A nanobody against a DUF3024 domain-containing protein

The starting design was a nanobody of 121 residues, set against a DUF3024 domain-containing protein from Oceanospirillales with all three CDR loops and a little framework in contact. Every structure and verdict on binding here was a prediction from a modeled interface, and none was measured.

Target sequence: MDKKISANPALLSLSEVASDAHLRIQQDFADINPVIGVMQGMRRMGIPADVMSIDCLQTRKRILIVLHDEHPGLIQYQYTFIDQDPGDDYQAVKNTDFNADVLYHWISEYFMK

Starting nanobody: QVQLQESGGGLVQPGGSLRLSCAASGFPLRRFYMSWVRQAPGEGREWVSTINPRSGTTYYADSVEGRFTIARDNVKNTLYLLMDSLKSDDTAVYYCARVSFRGPGDGYDYWGQGTQVTVSS

Structure prediction before any mutation:
């Protein structure tokens, strides 16, 4: 078995942060149950990036997070909707400034609006 | 309504050139990663090339690097594939496709109908 698929350390870290934030959201909010999806298939389309989506199915709101190899150390993100094409308004935060508290606040503030 | 329409395919001799076009409607090309994907008879689909919507950075499969060029015209909302030094192995139906970030799946949410490229002596 040849398993030399390099796990993206930033994606692994993001996944751990997302799990922690998700648990805290479920504990603090009865009406929010985020659905987390990970897209790693972008690389087979020639795109050097991994993508995470965090969705509120009730409101159809989405937080789209992009980890792009050409921007190491940055987490790019956008507040959007499940049923809409993403816009041009990506924001960025340094990986070193990103943690479960930050993501918890993104989720609670955007999904509670 | 999103639509993609390829054109420019045809019969060409080895070493020849073609330019494929993909007219996009219902969305601006400048917002989406766009790819060319090809399928030879009896084969699976093969990724050919992708263009980054914001930077314009281009990416190519090893089999076509140095011979093919992806380009776009954001005013005409048209994607191009310039193919040089064509070989018999390039014979395929060529599709343009839009990359999706909307959820899990095969990665493309809209495809064109395809245009046939045939390279034969």
């Amino acid at each position: 078995m040849d398993k030399k698929i390099s796990a993206n350390p930033a994606l692994l870290s993001l996944s751990e942060v997302a799990s922690d934030a998700h648990l805290r959201i479920q504990q603090d909010f009865a009406d929010i149950n985020p659905v987390i999806g990970v897209m790693q298939g972008m690389r087979r389309m020639g795109i050097p990036a991994d993508v995470m989506s965090i969705d509120c199915l009730q409101t159809r709101k989405r937080i789209l997070i992009v980890l792009h190899d050409e921007h190491p150390g940055l987490i790019q993100y956008q507040y959007t909707f499940i049923d809409q094409d993403p816009g041009d308004d990506y924001q960025a935060v340094k990986n070193t400034d990103f943690n479960a508290d930050v993501l918890y606040h993104w989720i609670s503030e955007y999904f509670m609006k | 309504q999103v639509q993609l329409q390829e054109s420019g395919g045809g019969l060409v001799q080895p070493g020849g050139s073609l330019r494929l076009s993909c007219a996009a409607s219902g969305f601006p090309l400048r917002r989406f990663y766009m790819s060319w994907v090809r399928q030879a008879p009896g084969e699976g689909r093969e990724w050919v090339s992708t263009i980054n919507p914001r930077s314009g950075t281009t990416y190519y499969a090893d089999s076509v690097e140095g011979r093919f060029t992806i380009a776009r015209d954001n005013v005409k909302n048209t994607l191009y594939l310039l193919m040089d030094s064509l070989k018999s192995d390039d014979t395929a139906v060529y599709y343009c496709a839009r990359v999706s970030f909307r959820g899990p799946g095969d990665g493309y949410d809209y495809w064109g109908q395809g245009t046939q490229v045939t390279v034969s002596s």

Numbering runs sequentially along each chain, without an antibody scheme. In the binder's CDR3, V99, F101 and Y108 covered a hydrophobic patch that included target M42, M45, I47 and V51. Binder Y33, W47 and T50 gathered around target M45 to I47, and binder Y59 reached target P48 and E70. Binder R98 and R102 formed salt bridges with target D85, as did binder R31 with target D88. This design served as the current lead until another surpassed it.

S35->I together with R102->Q appeared to impair predicted binding. Binder S35 had only grazed target M45, while R102 had a backbone hydrogen bond to target R62 besides its salt bridge. Isoleucine adds branched bulk and glutamine removes a charge, but the new design could not be placed reliably on the target, so neither change could be singled out. Both were dropped.

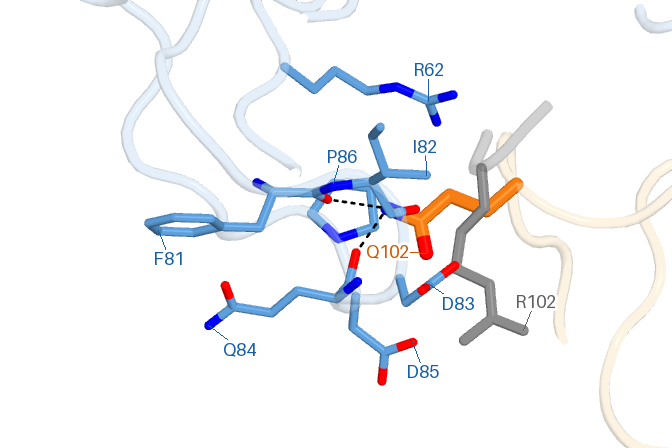
R102->Q beside target R62 and F81 to P86, with the old side chain in gray, the new one in orange and target residues in blue. These views use one predicted model apiece and draw its polar contacts as dashes; the text follows the consensus of the predictions, so the two can differ.

Consider T50->F with R102->Y. Relative to the current lead, predicted affinity fell sharply. In CDR2, T50 had hydrogen-bonded to the backbone of target M45 and rested against target I47. A phenyl ring cannot make that bond and may have been too large, while tyrosine at binder position 102 gave up the charge. With no trustworthy pose for this discarded pair, those explanations remained guesses.

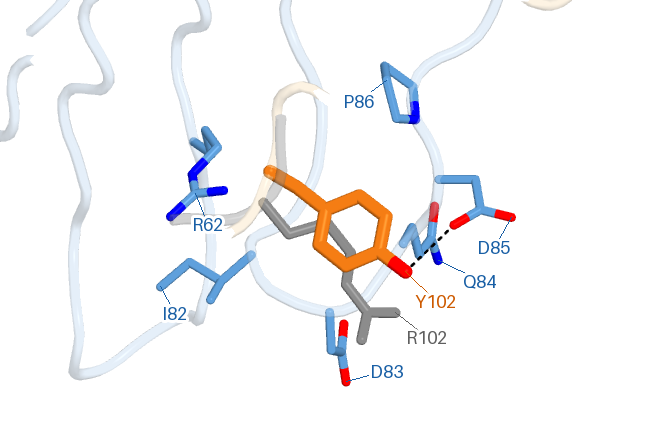
R102->Y with target R62 and I82 to P86.

With G105->D in place, the current lead was about matched in predicted binding. Neither glycine nor aspartate at this CDR3 position kept a steady contact with the target, so the added charge presumably had little to act on. Glycine stayed.

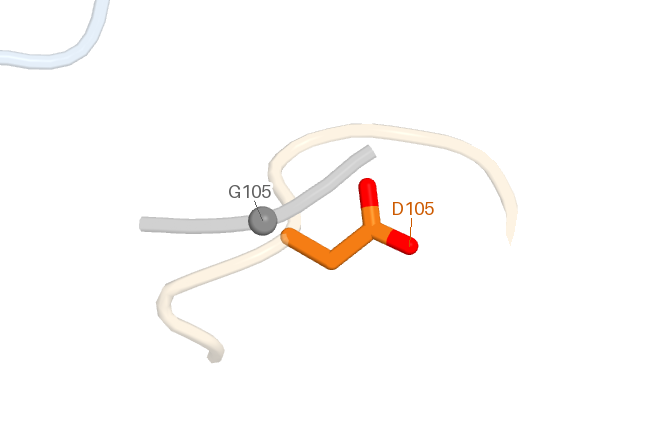
G105->D, with no target residue near enough to be drawn.

R102->S appeared to have little effect on computed binding. Serine lost the salt bridge to target D85 but kept the hydrogen bond to target R62, which came from the binder's backbone. This suggested that the arginine's charge was dispensable here, and that its loss alone was unlikely to explain the earlier paired setbacks. The current lead kept R102.

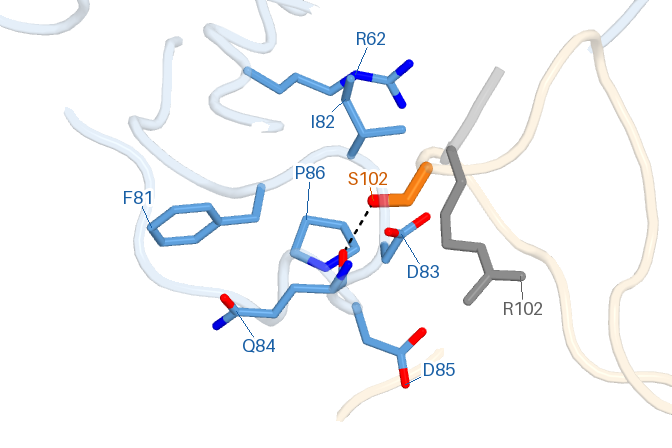
R102->S beside target R62 and F81 to P86.

Consider Y59->S, in CDR2. Predicted affinity rose above that of the current lead. Tyrosine had lain against target G46 and P48 and hydrogen-bonded to target E70, whereas the much shorter serine bonded to the backbone of target G46. Elsewhere, binder T50 met target G46, binder S100 bonded to target D85, and binder F101 traded target L64 for M39. The salt bridge from binder R98 and the backbone bond from binder R102 disappeared. The gain may therefore have come from a broader resettling of the interface. This design became the current lead.

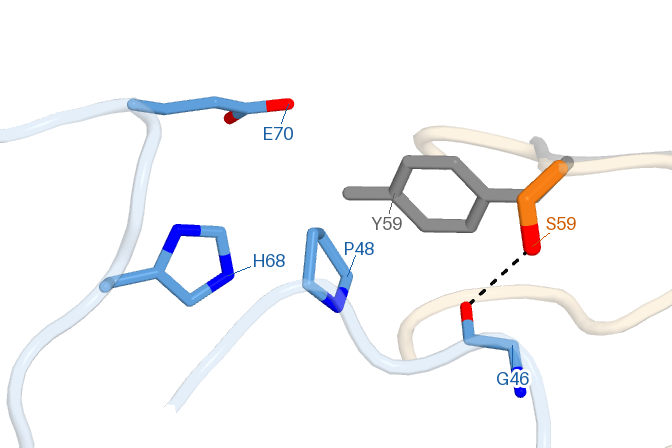
Y59->S among target G46, P48, H68 and E70.

When G105->D was made on this background, the current lead remained the better predicted binder. Both residues merely brushed target M39, but the newly gained contacts of binder T50, S100 and F101 were lost. Glycine allows backbone shapes that aspartate disfavors, and this particular arrangement of the loop may have depended on that freedom. The change was left behind.

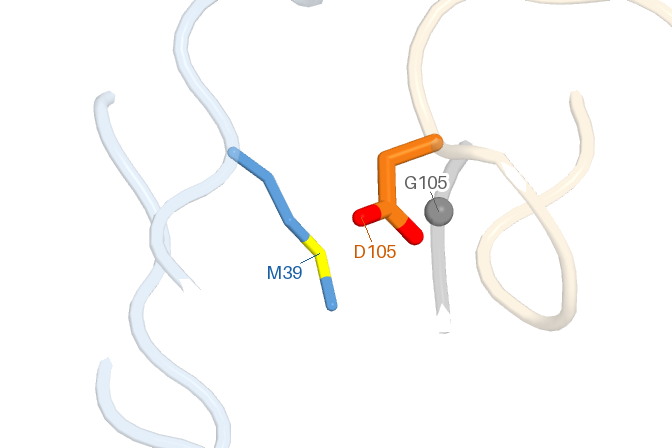
G105->D next to target M39.

Y33->M combined with G103->Q appeared to impair predicted binding severely. In CDR1, Y33 had leaned on target I47. In CDR3, the backbone of G103 had hydrogen-bonded to target R62 and to the backbone of target I82. Losing the flat ring or crowding that close backbone approach could each have been costly, but no dependable pose emerged to tell them apart. Neither change was kept.

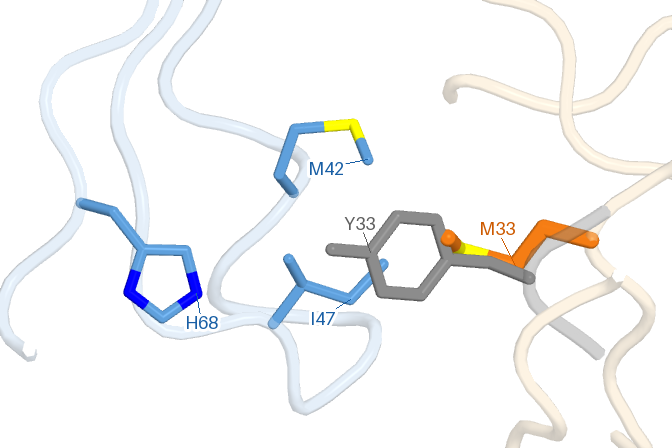
Y33->M with target M42, I47 and H68.

Consider T57->A, in CDR2. Expected affinity was neither clearly raised nor lowered. Threonine had rested against target E70, and the smaller alanine hardly reached it, so that contact probably contributed little. The current lead retained T57.

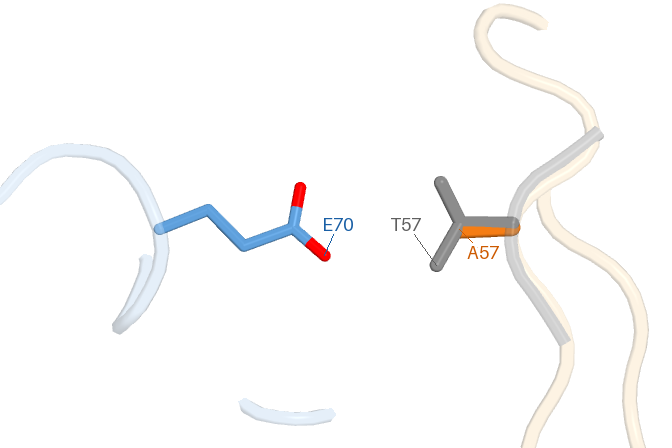
T57->A beside target E70.

With P104->Q and G107->L introduced together, the current lead was still predicted to bind better. These CDR3 positions had only skimmed target R62 and M45, respectively. Glutamine now hydrogen-bonded to target D55, leucine nestled among target M39, G41, M42 and M45, and binder R98 and R102 recovered their earlier bonds. However, binder S100 and F101 lost hydrogen bonds to target D85, and binder G103 lost its bond to target R62. The added packing may have come at the price of displacing the middle of the loop. The pair was set aside.

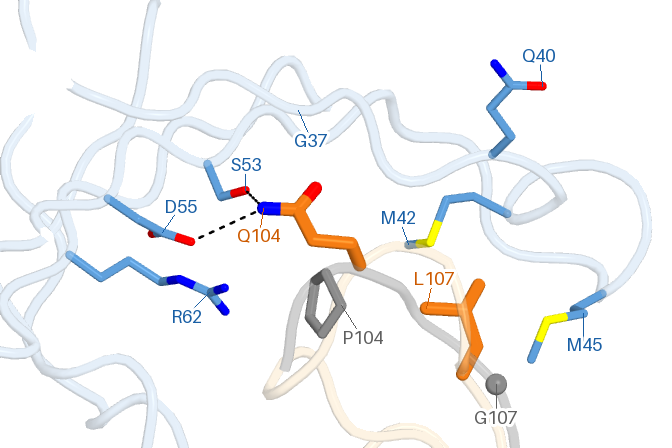
G107->L and P104->Q with target residues including Q40, M42, M45, D55 and R62.

S59->Y together with D106->A appeared to improve predicted binding. The restored tyrosine again met target P48 and bonded to target E70. In CDR3, D106 had pressed against target M39, G41, M42 and M45 and hydrogen-bonded to the backbone of target Q40 to M42, whereas alanine touched that stretch only lightly. Binder R54 gained contact with target Y90, and binder F101 lost target M39.

This design became the current lead. Because it differed from the start only by D106->A, its advantage over the start could be assigned to alanine. One plausible reading is that burying a carboxylate among methionines cost more in lost hydration than its hydrogen bonds repaid. Whether serine or tyrosine at binder position 59 better suited A106 was not tested.

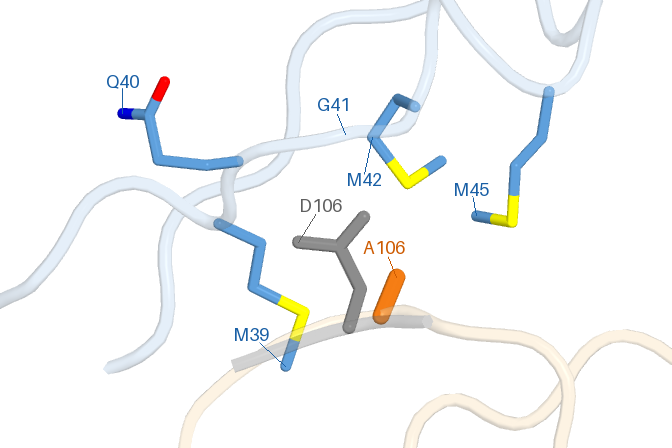
D106->A against target M39, Q40, G41, M42 and M45.

Consider G105->D with A106 now beside it. Predicted affinity stayed about level with the current lead. This time aspartate lay against target M39 and Q40, bonded to the backbone of target Q40 and G41, and formed a salt bridge with target R44. Binder A106 gained target M42, but binder T50 and V99 lost their packing against target G46 and I47, respectively. Gains and losses may have canceled, and glycine was retained.

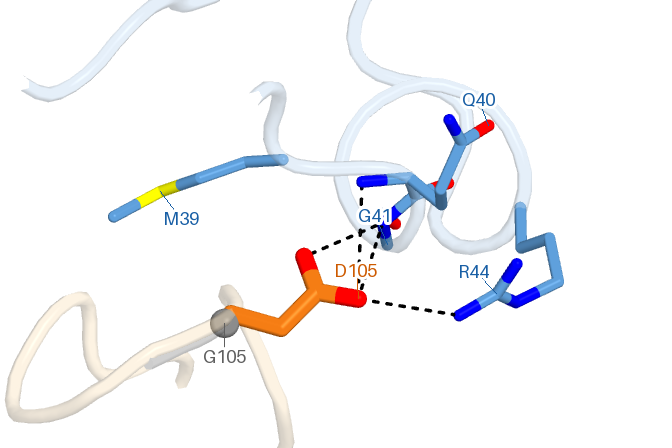
G105->D with target M39, Q40, G41 and R44.

Once F101->M was made, the current lead was outperformed in predicted binding. Phenylalanine had contacted target M42 and P86, with backbone hydrogen bonds to target R62 and D85. Methionine kept all of these and also reached target M39 and V51. Binder A106 settled against target M39 and M42 and formed a backbone bond with target Q40, although binder T50 lost target G46. A flexible, unbranched side chain probably followed this hydrophobic surface better than a rigid ring. The change was carried into the current lead.

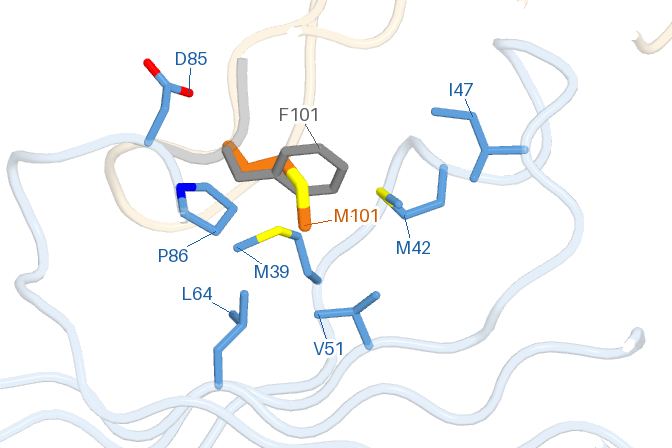
F101->M among target residues including M39, M42, V51, L64 and P86.

S100->N appeared to weaken modeled binding greatly. The serine in CDR3 had hydrogen-bonded to target D85, and asparagine held no steady contact at all. Although both are polar, the longer amide presumably could not reproduce the geometry of the small hydroxyl. As a lone change, it showed how sensitive this position was, and S100 stayed.

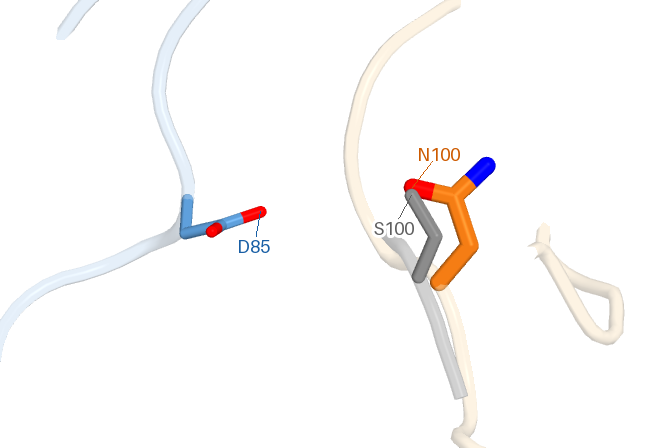
S100->N beside target D85.

Consider P104->T. Computed affinity was essentially unchanged from the current lead. Proline and threonine each made only glancing contact with target M39 and R62, which suggested that the loop did not require proline's rigid ring here. The change was not adopted.

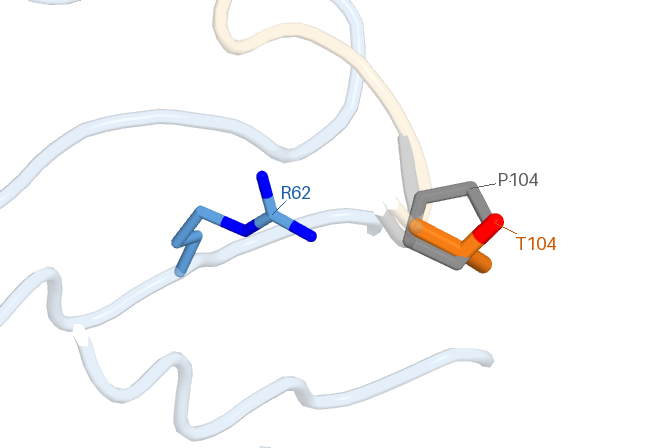
P104->T near target R62.

With M101->L and R102->F made together, the current lead was by far the better predicted binder. Leucine kept target M42 and P86 but lost target M39 and V51, along with the backbone bonds to target R62 and D85. Phenylalanine lay along target I82 to D85 without arginine's salt bridge. Binder G103 and A106 also lost their backbone pairing with target I82 and Q40. Leucine's branching, the neighboring ring or both may have unseated CDR3, and the pair was rejected.

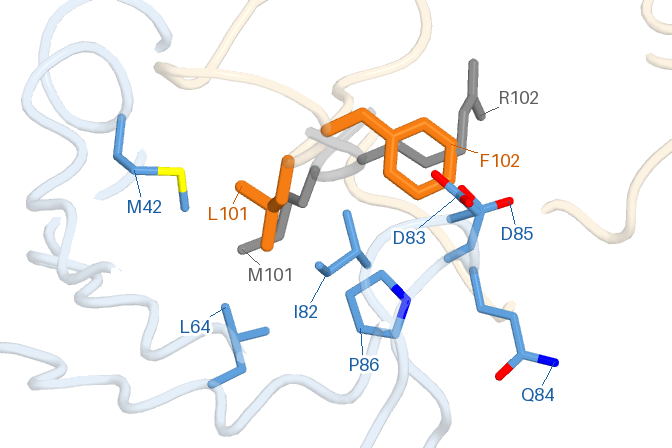
M101->L and R102->F with target M42, L64 and I82 to P86.

R31->Y, in CDR1, appeared to impair predicted binding. Tyrosine still lay against target D88 but could not replace arginine's salt bridge, and a new contact between binder M101 and target L64 did not make up the difference. This acidic spot seemed to reward opposite charge more than simple contact, and R31 remained.

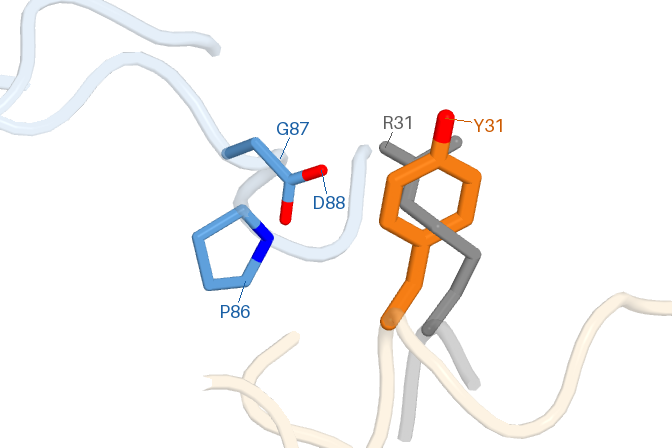
R31->Y beside target P86, G87 and D88.

The best design overall carried F101->M and D106->A, with binder position 59 back at its original tyrosine. It was predicted to bind far better than the start, and its interface was modeled with confidence.

Final nanobody: QVQLQESGGGLVQPGGSLRLSCAASGFPLRRFYMSWVRQAPGEGREWVSTINPRSGTTYYADSVEGRFTIARDNVKNTLYLLMDSLKSDDTAVYYCARVSMRGPGAGYDYWGQGTQVTVSS

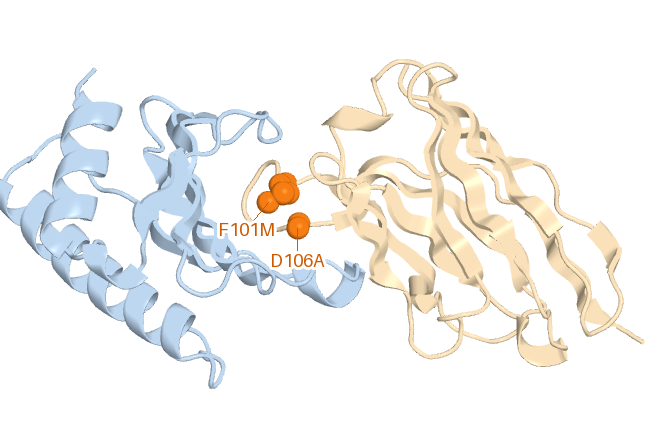
The whole final complex, with the target in pale blue, the binder in pale orange and side chains that differ from the start as orange spheres.

Against this target, the predictions favored a CDR3 that fitted the methionine-rich patch while keeping its backbone bonded to target Q40, R62, I82 and D85. On the binder, that meant a small hydroxyl at 100 for target D85, a flexible hydrophobic methionine at 101, and a small uncharged residue at 106, supported by a positive charge at 31 for target D88. Binder Y33, W47, T50, V99 and Y108 surrounded target M45 to I47, and binder G103 supplied backbone bonds, though none of these was tested alone. Binder positions 57, 59 and 104 accepted the small replacements tried, as did 102 with serine.

The predictions argued against asparagine at binder position 100, tyrosine at 31 and aspartate at 106, while aspartate at 105 never helped. Less certainly, because the changes came in pairs, they cautioned against added bulk at 35, 50, 103 or 107, methionine at 33, leucine at 101 and aromatic rings at 102. Extra contacts brought no predicted benefit when they came with the loss of the hydrogen bonds at the center of CDR3.